Client: The target is RecQ-mediated genome instability protein 2: MASDSPSAGSCRVRGPSPAVRIPTAPPLKLLAEQLRRCAVGGPGAWRLAREPAGRAPLELAVVWMQGRVLEAAEKGSWARLRDPSGVFTVQGLERVPQGKPCLAPGKYVMIMGVIQTCNPEPCLQAVKMTDLSENPIHESMWELEVEDLHRNIP

The starting minibinder is: GEIIKFDGNSKLSLRKGGDLWQLMGYLYLRFPISKQEKKDLEEILEILLKYLKKEKVTREDKKKIEKIISKILRENGYKKKVQIIF

The predicted pose of the binder on its target:
């Protein structure tokens, strides 16, 4: 039986409301290597430096990431995912809708999650998960999509 | 900060803080999304890939995005017009 939690401590996370709304501030999209470069920011937040671009750092807490499942705990407590830039871990997947059916190795998924740790391997507490496996466009464009977004954040 | 505005006519831009990217993300985060909504959003992704590859995004491409986004917003209780600007 696979381990239930490879990462530190439990975190209390509530999933998003079932009512449909367009929030005013969506989670930022990140690649694993960007998350790995984050340092501790304010209380409950992390910061991503943007000094080579001459821009202020970003403060992050909830992020949108995507990746291909490399391995997953059988009960859905955690999974390791890979994007074009690296590997990250997601925990708490047993508590999100449709999380467990998405956890087979080889599936490609979108995760909205709360940052738990950033290095040496990033870890998120899952809030929401979506299976994107049926259309390869999601994976093929992800890196370009994230790079374009970050180019346009003030 | 605010990324998307839904008062009156909403203008969505790929350049101004990635408004269209952010809206796409919010629509995928709505759970559960229907299979039809997922297919509709994926048609938009094909057009956005053209933009990312520096290929021409035609007026018809922009109208298709506007139609799809407006349809999904309407189905979810947001009765706003959408205009794509670059």

Consultant: All structures and binding outcomes here are computed predictions, not measurements.

Client: What's the verdict on the binder substitutions L27A and K38E?

Consultant: Unfavourable, with far weaker predicted binding. Binder Leu27 grazes target Ile22, and Lys38, on the binder's second helix, hydrogen-bonds to the backbone of target Asp131. The variant has no reliable pose. Glutamate cannot donate that bond and may repel the aspartate, though trimming the leucine could also matter.

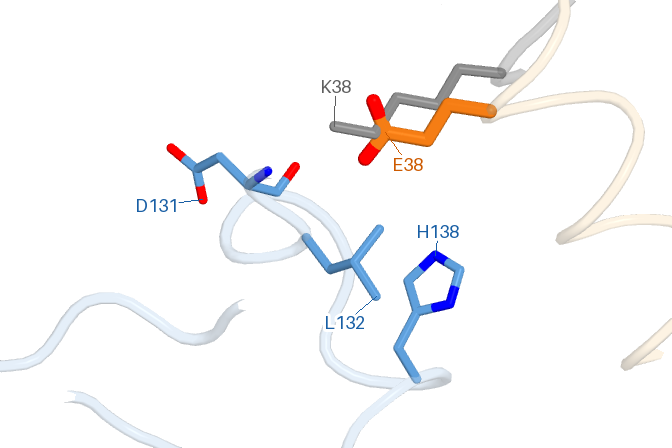
K38E beside target Asp131, Leu132 and His138, with the old side chain gray, the new orange and target residues blue. Dashes in these pictures mark polar contacts in a single prediction; the text goes by what most predictions agree on, which may be fewer bonds.

Client: Does R15T with Y51S bind more tightly or more loosely than the starting template?

Consultant: Far more loosely, in the prediction, and it cannot be placed with confidence. Binder Arg15 and Tyr51 only brush target Asn152 and Asp148 respectively, so their contacts hardly explain the drop.

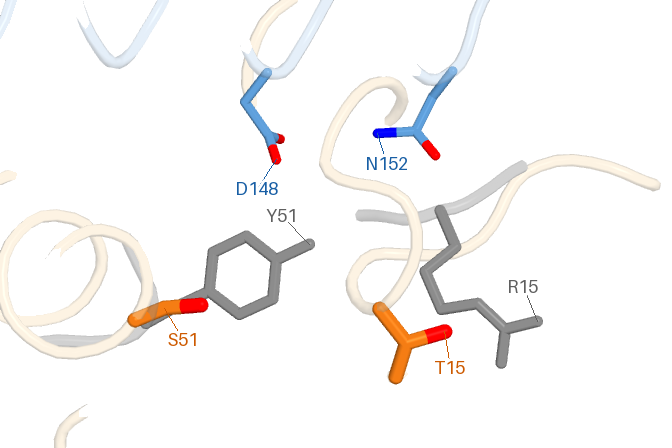
R15T and Y51S, laid onto the template's pose, near target Asp148 and Asn152.

Client: Is E42P with L52Q better, worse or the same?

Consultant: Predicted to be far worse, with no dependable pose. Binder Glu42 hydrogen-bonds to target Asn135 and His138, while binder Leu52 rests against target Leu144 and Asp148. Proline probably distorts the second helix, and glutamine may be too polar to replace leucine's packing.

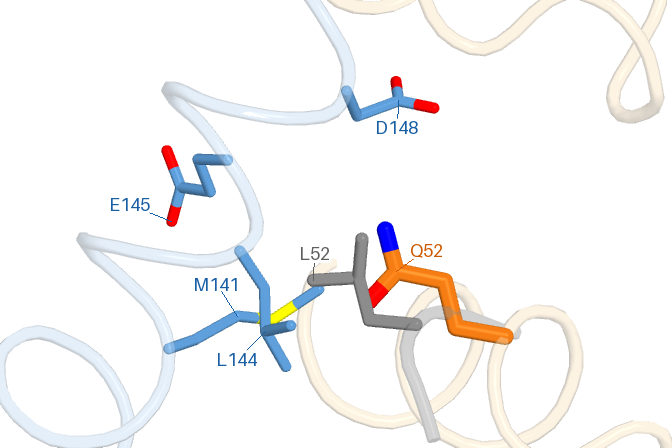
L52Q near target Met141, Leu144, Glu145 and Asp148.

Client: Does M24V with L49T disrupt association?

Consultant: Yes, modelled association is severely disrupted, and the placement is uncertain. Binder Met24 has no consistent target contact, but binder Leu49 meets target Ile137. Both replacements branch near the backbone, which may strain the helices, and threonine offers less hydrophobic surface.

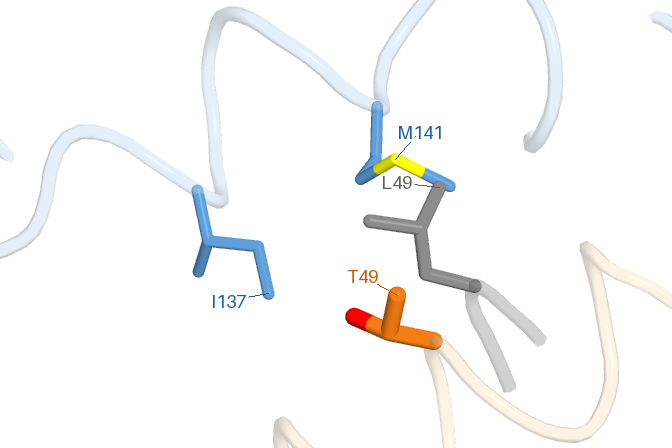
L49T beside target Ile137 and Met141.

Client: What's the verdict on W21K with L45S?

Consultant: Unfavourable: expected binding weakens. Trp21, on the binder's first helix, covers target Met141 and Glu145 and hydrogen-bonds to Asp148. Lysine loses that bond and brings like charge near target Lys29. Serine scarcely reaches target Ile137, His138 and Met141, where binder Leu45 nestles. The pose shifts, and either substitution could be responsible.

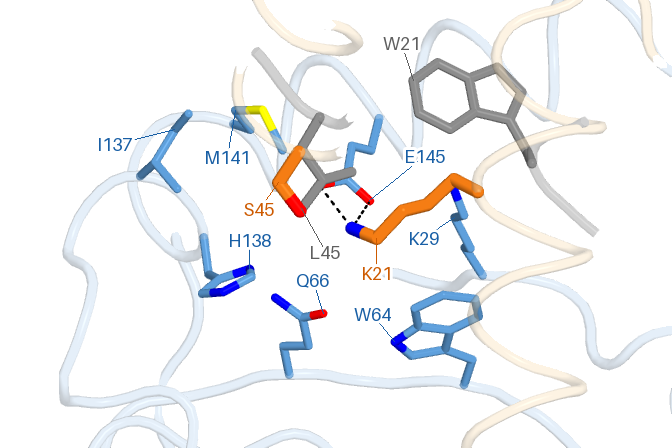
W21K and L45S near target Lys29, Ile137, His138, Met141 and Glu145.

Client: Does R15Q with L29F bind more tightly or more loosely?

Consultant: More tightly, by prediction, so it becomes the template. Binder Phe29 keeps leucine's packing against target Met112 and Lys128 and adds Pro27, Trp64 and Met110, though its backbone hydrogen bond goes. Binder Gln15, in a loop, only brushes target Asn152, as arginine does. The wider hydrophobic contact may help, but so might removing a positive charge.

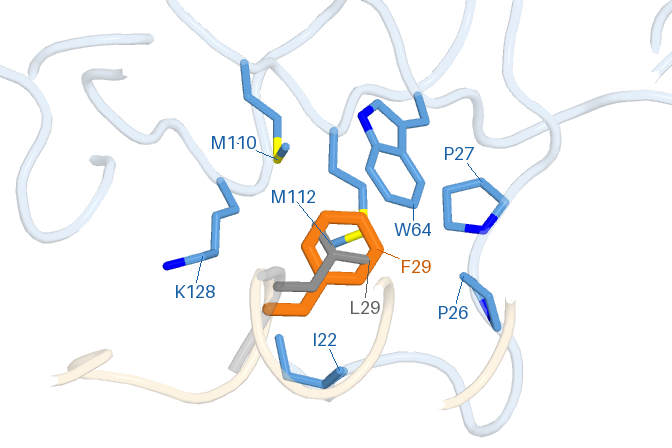
L29F among target Pro27, Trp64, Met110, Met112 and Lys128.

Client: Is E2Y with L49N better, worse or the same as this template?

Consultant: Worse, as modelled. Binder position 2 loses a faint contact with target Ile22. In a shifted pose, binder Asn49 keeps target Met141 but loses Ile137, suggesting that a polar amide suits this greasy patch poorly.

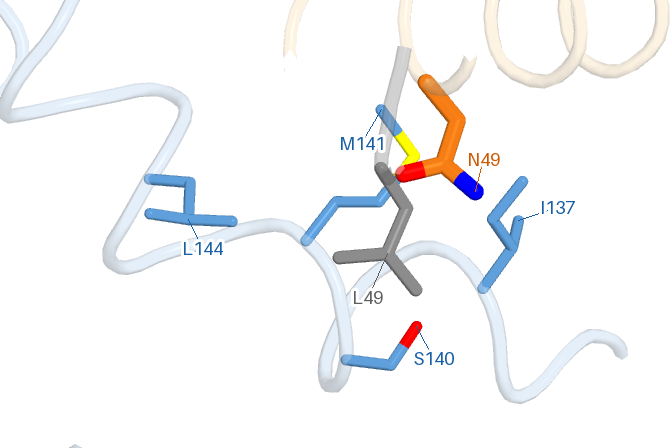
L49N near target Ile137, Ser140, Met141 and Leu144.

Client: Does E46D with L48V disrupt association?

Consultant: Yes, predicted binding falls steeply, leaving no trustworthy pose. Binder Glu46 lies against target Ile137, and binder Leu48 skims target Met141. Both replacements are shorter and less inclined to form helices, so reach or helix stability may suffer.

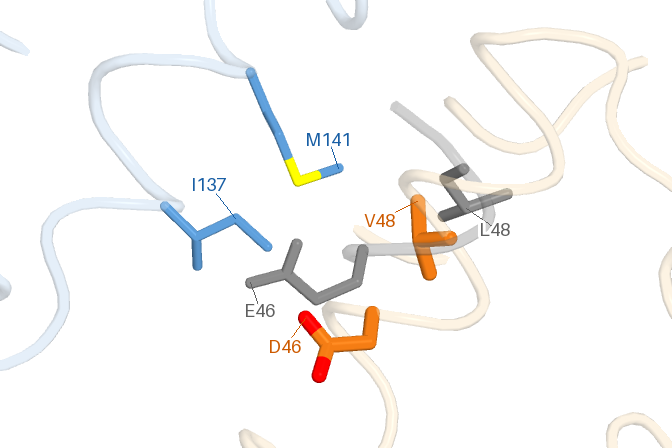
E46D and L48V beside target Ile137 and Met141.

Client: What's the verdict on F29S with K53E?

Consultant: Strongly unfavourable for computed binding, with no convincing placement. Serine is too small and polar to replace binder Phe29 against target Pro27, Trp64, Met110 and Met112, a plausible cause. Binder Lys53 has no stable target contact, though reversing its charge could contribute.

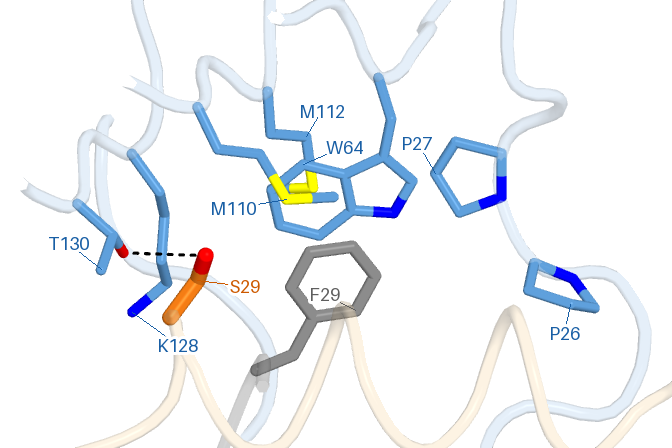
F29S among target Pro27, Trp64, Met110 and Met112.

Client: Does L49M with Y51R bind more tightly or more loosely?

Consultant: More loosely, the prediction says. Binder Met49 retains target Ile137 and Met141, and binder Arg51 gains a salt bridge to target Asp148. However, the pose moves and binder Phe29 leaves target Trp64 and Lys128, which may outweigh the new charge pair.

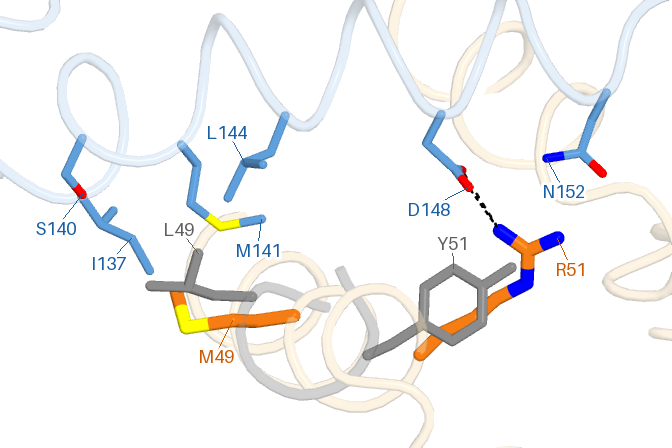
L49M and Y51R near target Ile137, Met141 and Asp148.

Client: Is M24W with I33N better, worse or the same?

Consultant: Much worse in the model, with the pose unresolved. Binder Met24 just reaches target Trp64, while the binder's loop residue Ile33 has no lasting target contact. A bulky ring might crowd the interface, or either substitution might disturb the fold.

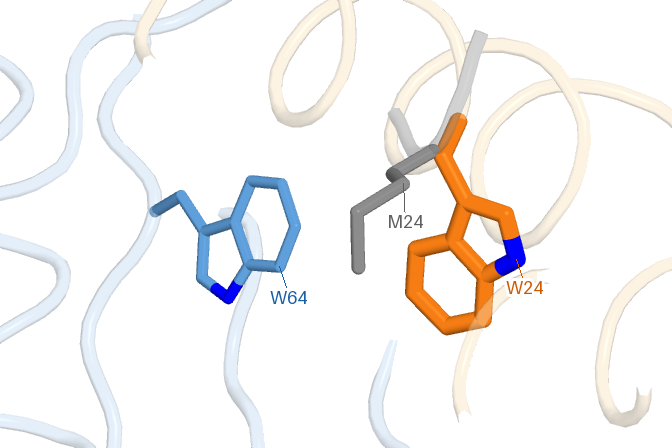
M24W beside target Trp64.

Client: Does Q22L with Y51K disrupt association?

Consultant: Yes, it is predicted to weaken greatly. Binder Leu22 keeps glutamine's contact with target Pro26 and adds Leu149. Binder Lys51 loses tyrosine's light touch on target Asp148, and binder Tyr28 leaves target Met110. These modest changes don't fully explain the loss.

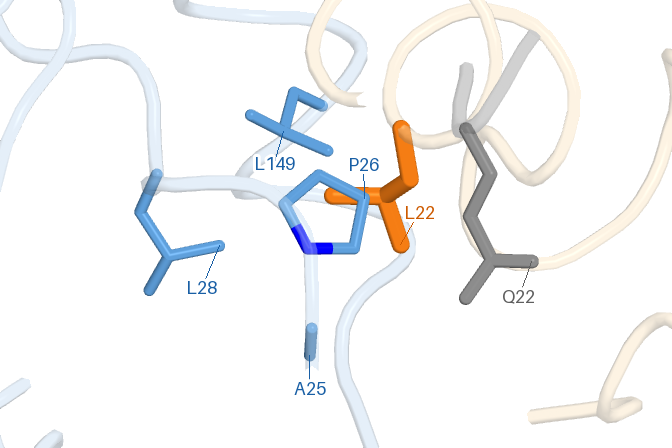
Q22L near target Ala25, Pro26, Leu28 and Leu149.

Client: What's the verdict on F29L with K38Q?

Consultant: Favourable: predicted binding improves, and this becomes the template. In a shifted pose, the restored binder Leu29 keeps target Pro27 and Met112, trading Trp64, Met110 and Lys128 for Val62. Binder Gln38 preserves the bond to target Asp131's backbone, so a neutral donor apparently suffices. Binder Lys35 also gains a salt bridge to target Glu134. Neither substitution can be credited alone.

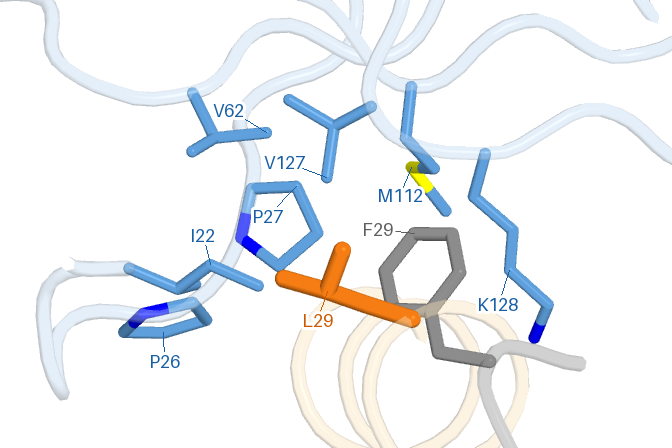
F29L among target Pro27, Val62, Met112 and Lys128.

Client: Does Y28T with K35R bind more tightly or more loosely than that?

Consultant: Far more loosely, as computed. Binder Thr28 keeps a backbone bond to target Lys128 but loses the ring's packing against Met110 and Thr130. Binder Arg35 retains the bridge to target Glu134, making the missing ring the likelier cause, though hydrogen bonds from binder Gln38 and Tyr51 also disappear.

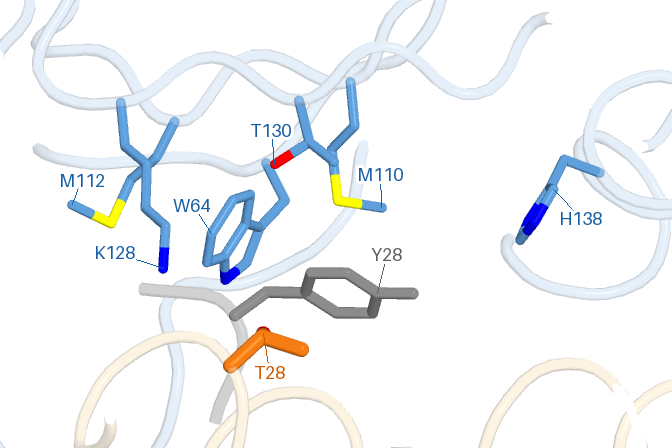
Y28T near target Met110, Lys128 and Thr130.

Client: Is W21Y with F31Y better, worse or the same?

Consultant: Worse, by prediction. Binder Tyr21 keeps tryptophan's partners, target Lys29, Glu145, Asp148 and Leu149, and binder Tyr31 keeps the loop's backbone bond to target Lys128. The cost may lie nearby, where binder Tyr51 loses its hydrogen bond and packing with target Asp148.

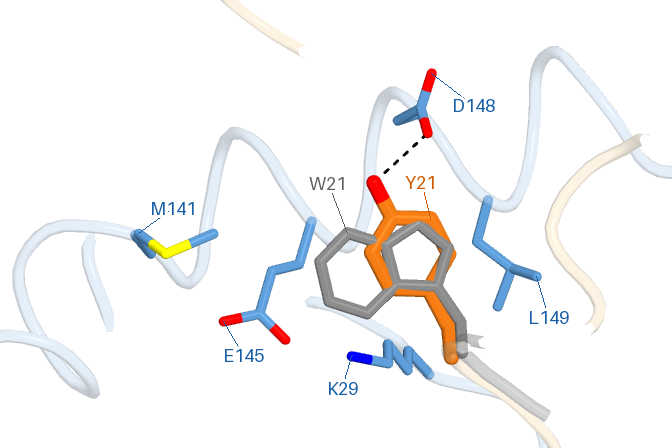
W21Y among target Lys29, Glu145, Asp148 and Leu149.

Client: Does W21H with K35H disrupt association?

Consultant: No, modelled association is about unchanged. Binder His21 keeps tryptophan's partners and adds a hydrogen bond to target Lys29, while binder His35 gives up the salt bridge to target Glu134. The pose shifts and binder Tyr51 again leaves target Asp148, so that loss need not be decisive. New contacts from binder Tyr26 and Leu48 to target Ala25 and Met141 may compensate. The template stays.

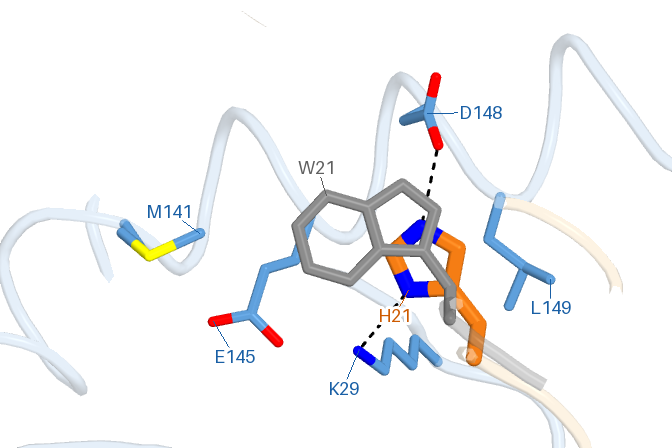
W21H among target Lys29, Glu145, Asp148 and Leu149.

Client: What's the verdict on L29F with L48V?

Consultant: Unfavourable, with much weaker binding expected. Binder Phe29 now reaches only target Met112, losing leucine's contacts with Pro27 and Val62. Binder Val48 settles against target Met141, but binder Leu45 and Tyr51 lose target His138 and Asp148 respectively. Phenylalanine's fit seems to depend on context, and valine may again unsettle the helix.

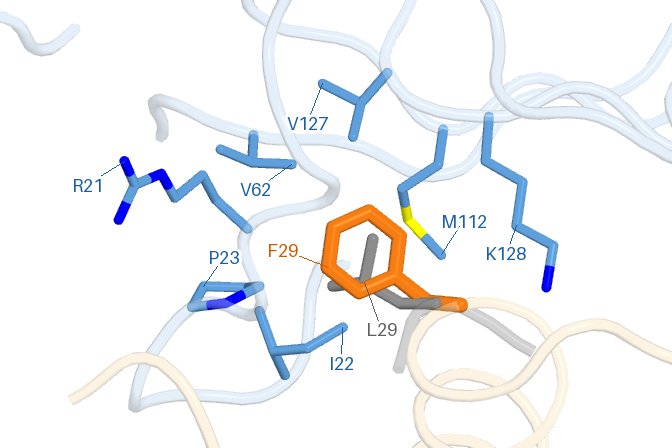
L29F near target Val62, Met112 and Lys128.

Client: Does E42F with L48Q bind more tightly or more loosely?

Consultant: Far more loosely, according to the prediction. Binder Phe42 cannot make glutamate's hydrogen bonds to target Asn135 and His138, and lies against Thr130, Asp131 and Leu132 instead. Binder Gln48 grazes target Lys29 and Glu145 rather than Met141. The shifted pose also separates binder Trp21 from target Asp148, and binder Lys35 from target Glu134. Glutamate may help set the binder's orientation.

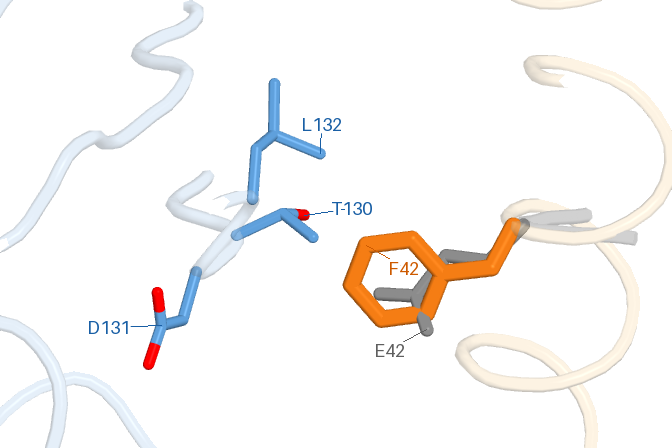
E42F near target Thr130, Asp131 and Leu132, with the old binder laid onto the new pose.

Client: Which design comes out best?

Consultant: The one carrying R15Q and K38Q, predicted to bind far better than the start: GEIIKFDGNSKLSLQKGGDLWQLMGYLYLRFPISKQEQKDLEEILEILLKYLKKEKVTREDKKKIEKIISKILRENGYKKKVQIIF

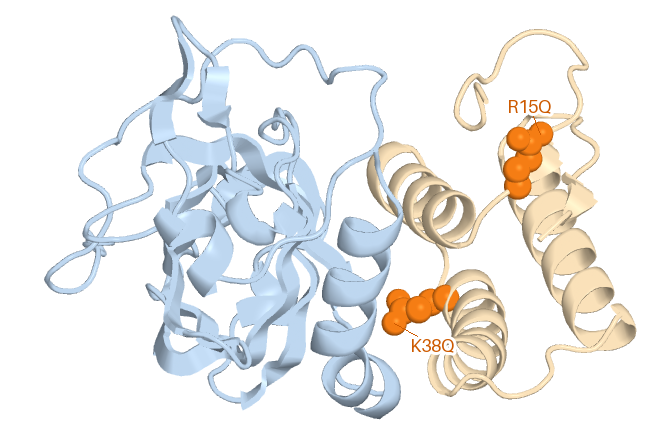
The final complex, with the target pale blue, the binder pale orange, and the R15Q and K38Q side chains as orange spheres.

Client: What does this target want from a binder?

Consultant: The predictions favour two helices with hydrophobic packing edged by hydrogen bonds. On the first, binder position 21 suits a ring that donates a bond to target Asp148: tryptophan, or possibly histidine. Binder Tyr28 supplies an aromatic face for target Met110 and Thr130. Position 29 suits a hydrophobic side chain against target Pro27, Val62 and Met112, and leucine is enough.

On the second helix, they favour leucines at 45, 49 and 52 along target Ile137, Met141 and Leu144. Around these, binder Gln38 bonds to target Asp131's backbone, binder Glu42 to target Asn135 and His138, and binder Tyr51 to target Asp148. Glutamines at binder positions 15 and 38 together beat the original positive residues, though their own contacts don't explain why.

The predictions disfavour shrinking the binder's hydrophobic anchors or making them polar, placing lysine at 21 or glutamate at 38, and introducing proline, valine or threonine at the helical positions tried. Because the substitutions come in pairs, each single-position preference remains an inference.